Tuning a minibinder against a Caldalkalibacillus flavin reductase domain protein

Our target is an FMN-binding flavin reductase domain protein from Caldalkalibacillus: MFYQTKELSGKECYQLLNSLVTPRPIAWVSSLSADGVVNLAPHSYFTVVCTYPPMIGFSAGGPKDTPRNIQATKEFVVNVVTEELTERMNLTAVEFPPEVSELEEVGLTAEPSRFVRVPRVKESPMHMECRLVDIHEYGPRPAYFIIGEVLAFHIDPQVTRNGKVDPALLKAVGRMGGAYYTRTTDYFELPRVSYEEYQQHHKHKRS

Our starting design is a 68-residue minibinder: DELAEYVVEAFRLIAERMGEDAAEVVARARSLTPDELAYFARQIRELADNEPGRRFLLRLLRTFTRGR

Co-folded model of the target and the binder:
Amino acid sequence: MFYQTKELSGKECYQLLNSLVTPRPIAWVSSLSADGVVNLAPHSYFTVVCTYPPMIGFSAGGPKDTPRNIQATKEFVVNVVTEELTERMNLTAVEFPPEVSELEEVGLTAEPSRFVRVPRVKESPMHMECRLVDIHEYGPRPAYFIIGEVLAFHIDPQVTRNGKVDPALLKAVGRMGGAYYTRTTDYFELPRVSYEEYQQHHKHKRS
Amino acid sequence: DELAEYVVEAFRLIAERMGEDAAEVVARARSLTPDELAYFARQIRELADNEPGRRFLLRLLRTFTRGR
């Protein structure tokens, strides 16, 4: 099938984007309002931007609490979503009034951060404390693309093996098209081959 | 200890100044864990000097102590 963007509705573009950009990591972002209300919402348009200094980026749609709070405070926390947390995370996507904390409403526990004022979700095994680097508007609704520098990483030892995060212990979830999620516990290893290693294989095969 | 006494007394004064129930606020502050005490001590130092900052601190205290 072939589709030209100018012949598509916004809904068709949304459906195609979410089908082709798959699987997606989820940024479950906590932020603080000026009144001290802890906002918590999931964002599945999320990626690493660069590794040093460590930076991540995510998209947030419309005039909502998350981009407003981050613009004002310059701080946020990314909480990792696990299989166990998925139902409560999904509930935090509901549009609550700005005076209502999603964290409180869905029965999650605030845990203090070390560098930012924004609390972490205690039930999440991994967190990134972030400072705002940049925020840009795109499109007519708008979408905000938010880039943060990671000031600190929190990793629960219970999701590690030999001092490293173990995907089978973590059980992070990813987002897919429609209302689908994927588990990340069915995975495989494929080591990279250097060009020199590749050439050695070709050299041996030619002999 | 000294950090807990500092944070509890600071919240008592904040509650009185904001016209809040000081006994209720002190009870919440006494329930704070050591990590929470360290966190709030930092926030109090930066935010307690004006009414918006004091309001922010009281709201945040309620979040951390919900269900205690």

The site is mostly loops and strand residues. Binder helix 3 lies along the target loop from P112 to R117. Binder helix 4 runs past the target's turn at A34 to G36, reaches target E104, and rests against target P112 and P119. Every structure and binding change I describe comes from computation, and none has been measured.

We compare each design with the best so far, which I call the parent sequence. Mutations are always in the binder.

Here's the takeaway for P52→Q: predicted binding deteriorates. P52, in helix 4, has no lasting contact with the target, and glutamine only grazes target A34 and D35. The contacts don't explain the loss, though proline may help to start the helix.

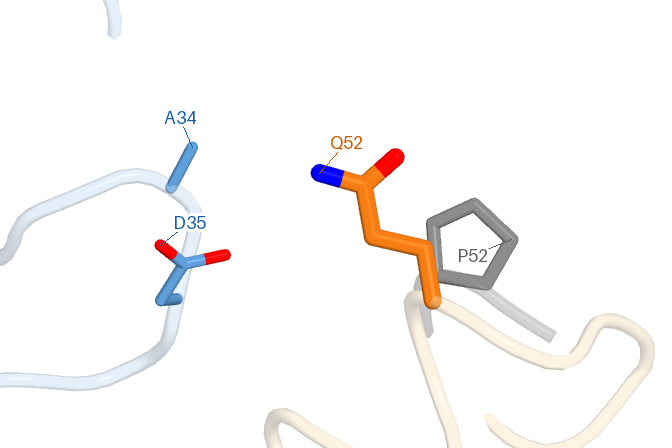
P52→Q near target A34 and D35, with the old side chain gray, the new one orange and target residues blue. Only one of the repeated predictions is pictured each time, with dashes for its possible hydrogen bonds; only those that persist from model to model count as bonds in the text.

With F64→M, the complex is likely far looser than with the parent sequence. Binder F64, at the end of helix 4, nestles against target A110, E111, P112 and P119, whereas the methionine version cannot be placed reliably. Aromatic rings stack well on prolines, and a flexible chain is probably a poor substitute.

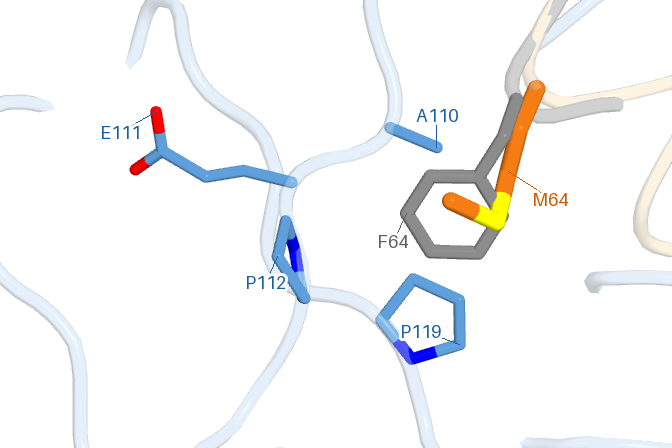
F64→M overlaid on the parent pose, with target A110, E111, P112 and P119.

The Y39→F + F64→W design is predicted to engage the target far less strongly than the parent sequence. No convincing bound arrangement emerges. Binder Y39, in helix 3, loses the hydroxyl that can hydrogen-bond to the backbone of target R117, while tryptophan may be too bulky beside the target's prolines. Either could be responsible.

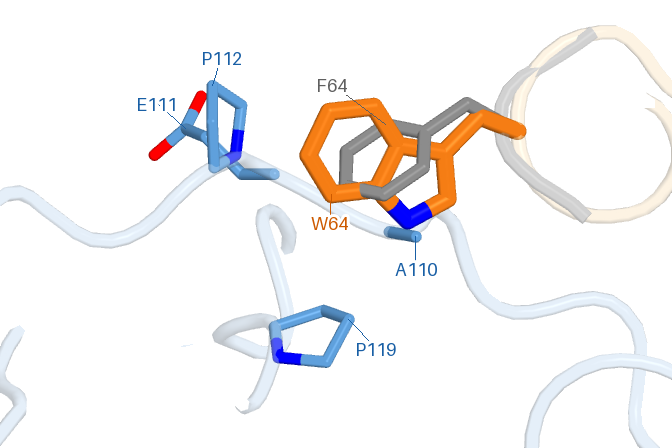
F64→W overlaid on the parent pose, with target A110, E111, P112 and P119.

For F56→Y + L60→Y, the computed verdict is a large loss of affinity. In helix 4, F56 lies on target A34, D35 and G36, and L60 just brushes target L32, G36, V38 and P119. Two larger, more polar side chains may crowd this surface, but the modelled complex is too uncertain to tell.

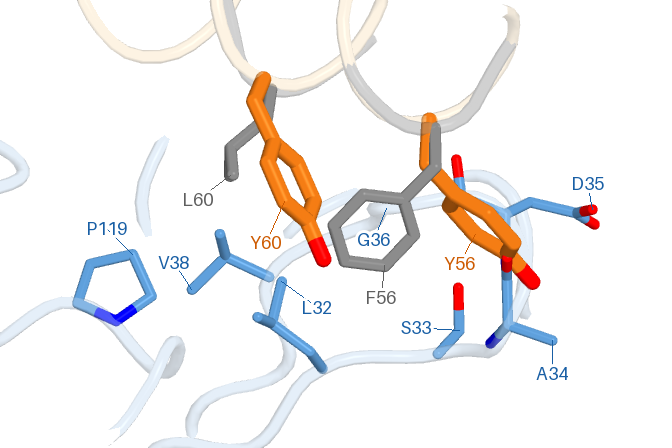
F56→Y + L60→Y overlaid on the parent pose, with target L32 to G36, V38 and P119.

The takeaway for R66→Y is that predicted binding holds about steady, so the parent sequence stays. From the binder's tail, tyrosine leans on target E104 as arginine does. Meanwhile, binder R59 trades its salt bridge with E104 for a hydrogen bond to the backbone of target D35, and binder T63 stops packing against E104. These shifts may roughly cancel.

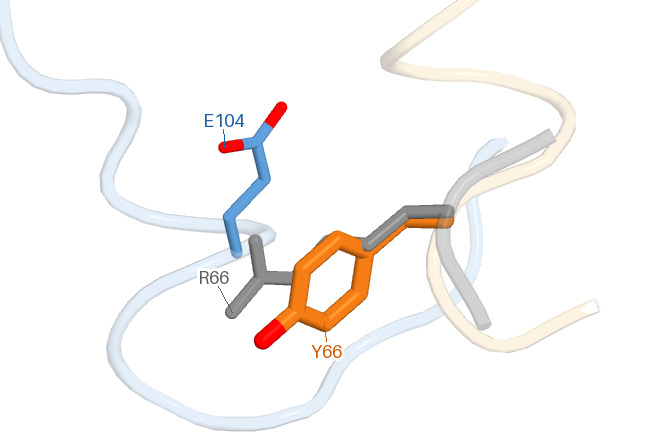
R66→Y beside target E104.

A binder bearing Y39→W + N50→T likely forms a looser complex than the parent sequence. Tryptophan still covers target P112 and R117 but lacks tyrosine's hydrogen bond to the R117 backbone. Binder R42 also loses its bond to target S113, and binder R59 its salt bridge. Loop position 50 has no stable contact either way, so I suspect position 39, though the pair isn't separated.

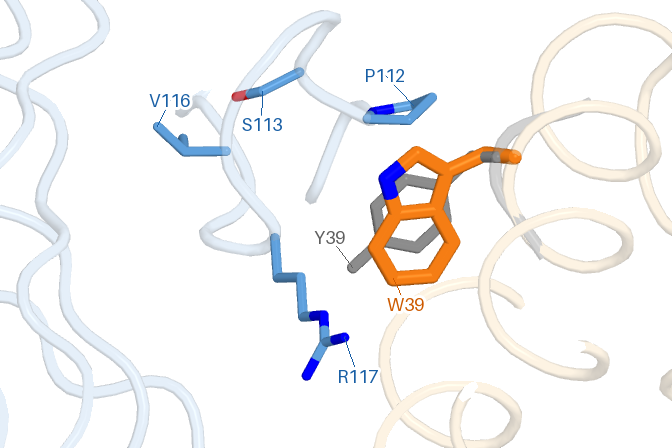
Y39→W with target P112, S113, V116 and R117.

The E36→Q + F64→M design is expected to hold the target far more weakly, and its placement is unreliable. In the parent sequence, E36 of helix 3 touches target P112. Since F64→M is already very damaging alone, we learn little about the glutamine.

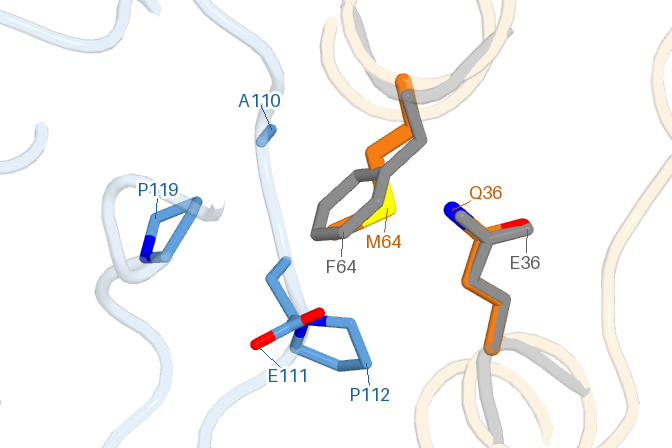
E36→Q + F64→M overlaid on the parent pose, with target A110, E111, P112 and P119.

Q43→L + N50→D is classed as affinity-enhancing in the prediction. In helix 3, leucine gives up glutamine's hydrogen bond to target R117 but stays against that residue, plausibly suiting the nonpolar stem of the arginine. Binder R42 gains hydrogen bonds to the backbone of target R114 and F115, and settles against F115. Binder D50 makes no lasting contact, though its charge could complement this arginine-bearing loop. We can't divide the credit, and both mutations enter the parent sequence.

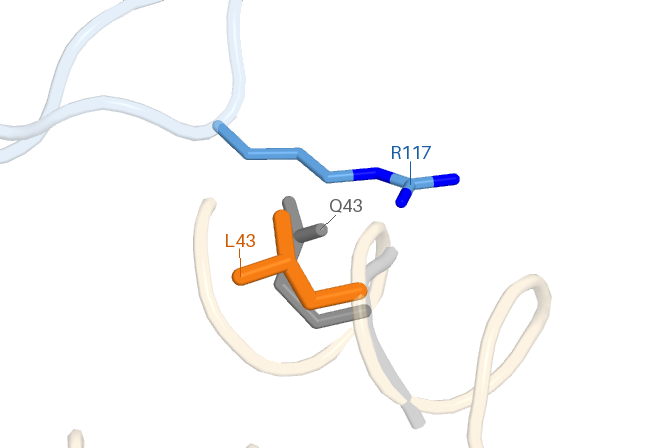
Q43→L beside target R117.

Here's the takeaway for R55→H + R66→L: predicted binding improves. In helix 4, position 55 exchanges a salt bridge with target D35 for simple packing, while leucine at 66 keeps the contact with target E104. Shorter side chains may cost less to hold still, but the contacts alone don't explain the gain. Both mutations are carried forward.

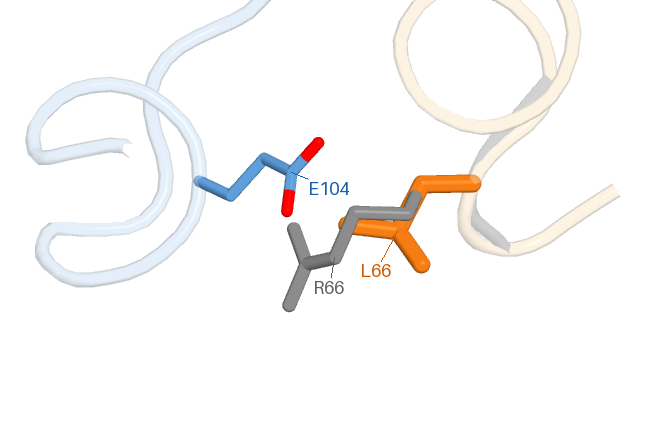
R66→L beside target E104.

With R42→W + F64→K, the complex is likely far looser than with the parent sequence, and no dependable binding mode appears. By now R42, in helix 3, hydrogen-bonds along the target backbone from S113 to V116, which tryptophan could hardly reproduce. Lysine, for its part, brings a charge to the target's proline patch. Both changes plausibly hurt.

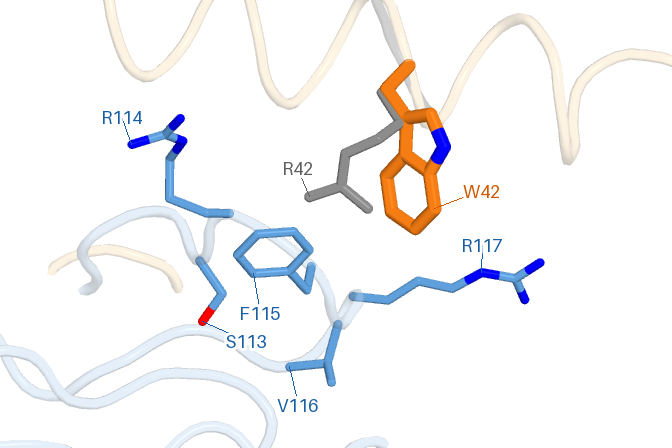
R42→W overlaid on the parent pose, with target S113 to R117.

The F56→M design is predicted to engage the target more strongly, and it becomes the parent sequence. Phenylalanine at this stage touches target L32, A34 and G36, and methionine keeps only A34 and G36. So added contact isn't the explanation. Perhaps a flexible side chain fits this tight turn more comfortably than a rigid ring.

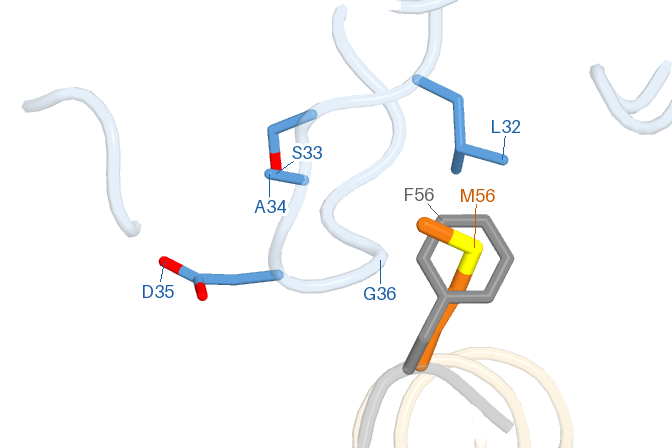
F56→M with target L32 to G36.

For E46→D + R59→H, the computed verdict is reduced affinity. Binder E46, in helix 3, only just reaches target R117, and the shorter aspartate falls away. In helix 4, histidine at 59 touches target G36 and V37 but forfeits arginine's salt bridge with target E104. Lost charge pairing may contribute, although that bridge also vanishes with R66→Y at no clear cost.

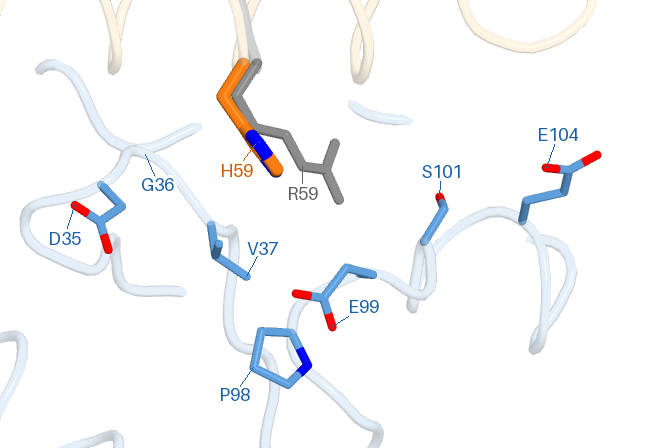
R59→H with target D35, G36, V37, P98, E99, S101 and E104.

The takeaway for A10→G + M18→E is that modelled binding is essentially unchanged. Both positions lie in helix 1 and make no persistent target contact before or after, which probably explains it. Neither mutation is kept.

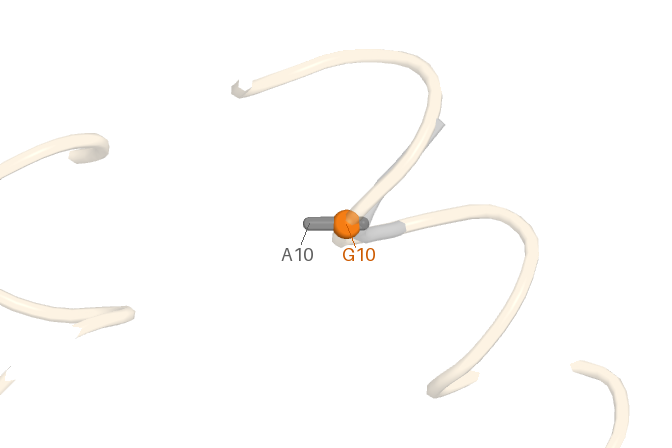
A10→G, with no target residue near enough to draw.

A binder bearing Y39→A likely forms a much looser complex than the parent sequence. Alanine still touches target P112 but loses both the packing and the backbone hydrogen bond at target R117. Over in helix 4, binder R59 and T63 let go of target E104, which suggests that the tyrosine helps seat the whole binder.

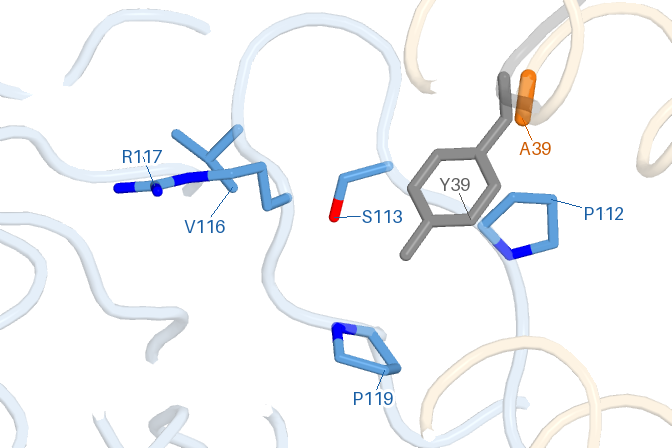
Y39→A with target P112, S113, V116, R117 and P119.

The L47→T design is expected to bind about as strongly as the parent sequence, which we retain. Threonine loses leucine's contact from helix 3 to target R117, and binder M56 shifts from target A34 to D35. The leucine contact seems dispensable, perhaps because binder Y39 and L43 still cover R117.

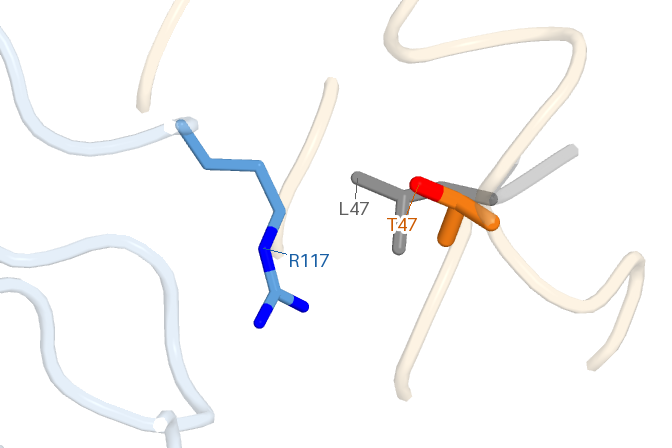
L47→T beside target R117.

E36→A + L43→S is classed as strongly affinity-reducing in the prediction. Alanine scarcely reaches target P112, and serine loses hold of target R117. Binder R42 also loses its contacts with target F115 and V116, and new contacts from binder R59 to target D35 and V37 don't compensate. Trimming both side chains probably leaves helix 3 poorly supported, though we can't say which matters more.

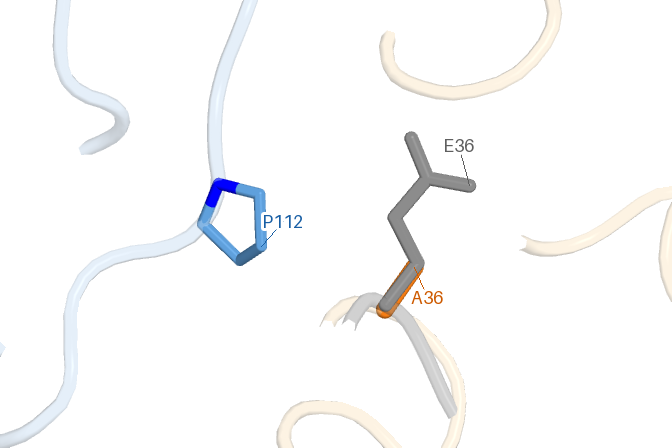
E36→A beside target P112.

The best design overall carries Q43→L + N50→D + R55→H + F56→M + R66→L. It is predicted to bind far better than the start, with a confidently modelled interface. Here is its sequence: DELAEYVVEAFRLIAERMGEDAAEVVARARSLTPDELAYFARLIRELADDEPGRHMLLRLLRTFTLGR

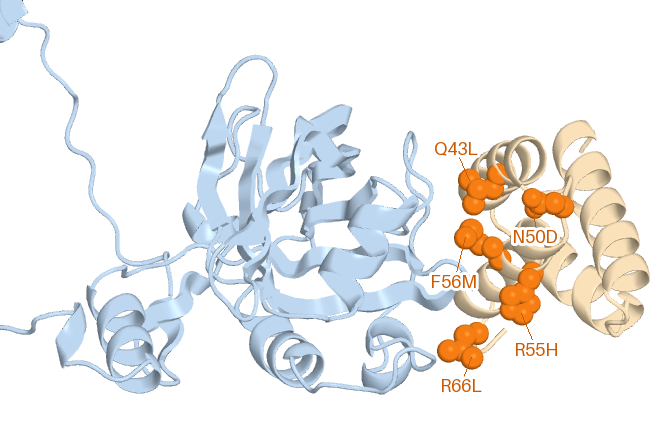
The whole final complex, with the target pale blue, the binder pale orange and side chains that differ from the start as orange spheres.

So what does this target want? The predictions favor two aromatic anchors on the binder: phenylalanine at 64 against target P112 and P119, and tyrosine at 39, covering target P112 and R117 while bonding to the backbone. Alongside them, the best modelled interface has arginine at 42 to bond along the target loop, leucine at 43 against target R117, and a side chain at 36 long enough to reach target P112.

On helix 4, the predictions favor methionine at 56 over the target's turn, with leucine retained at 60, and arginine at 59 and threonine at 63 as polar partners for target E104. They also favor keeping proline at 52. Histidine at 55 and leucine at 66 are supported only as a pair, as are leucine at 43 and aspartate at 50.

The predictions argue against replacing either aromatic anchor, putting tyrosines at both 56 and 60, shortening 46 and 59 together, or trimming 36 and 43 together. The changes tried in helix 1 and at 47 are tolerated, but bring no expected gain.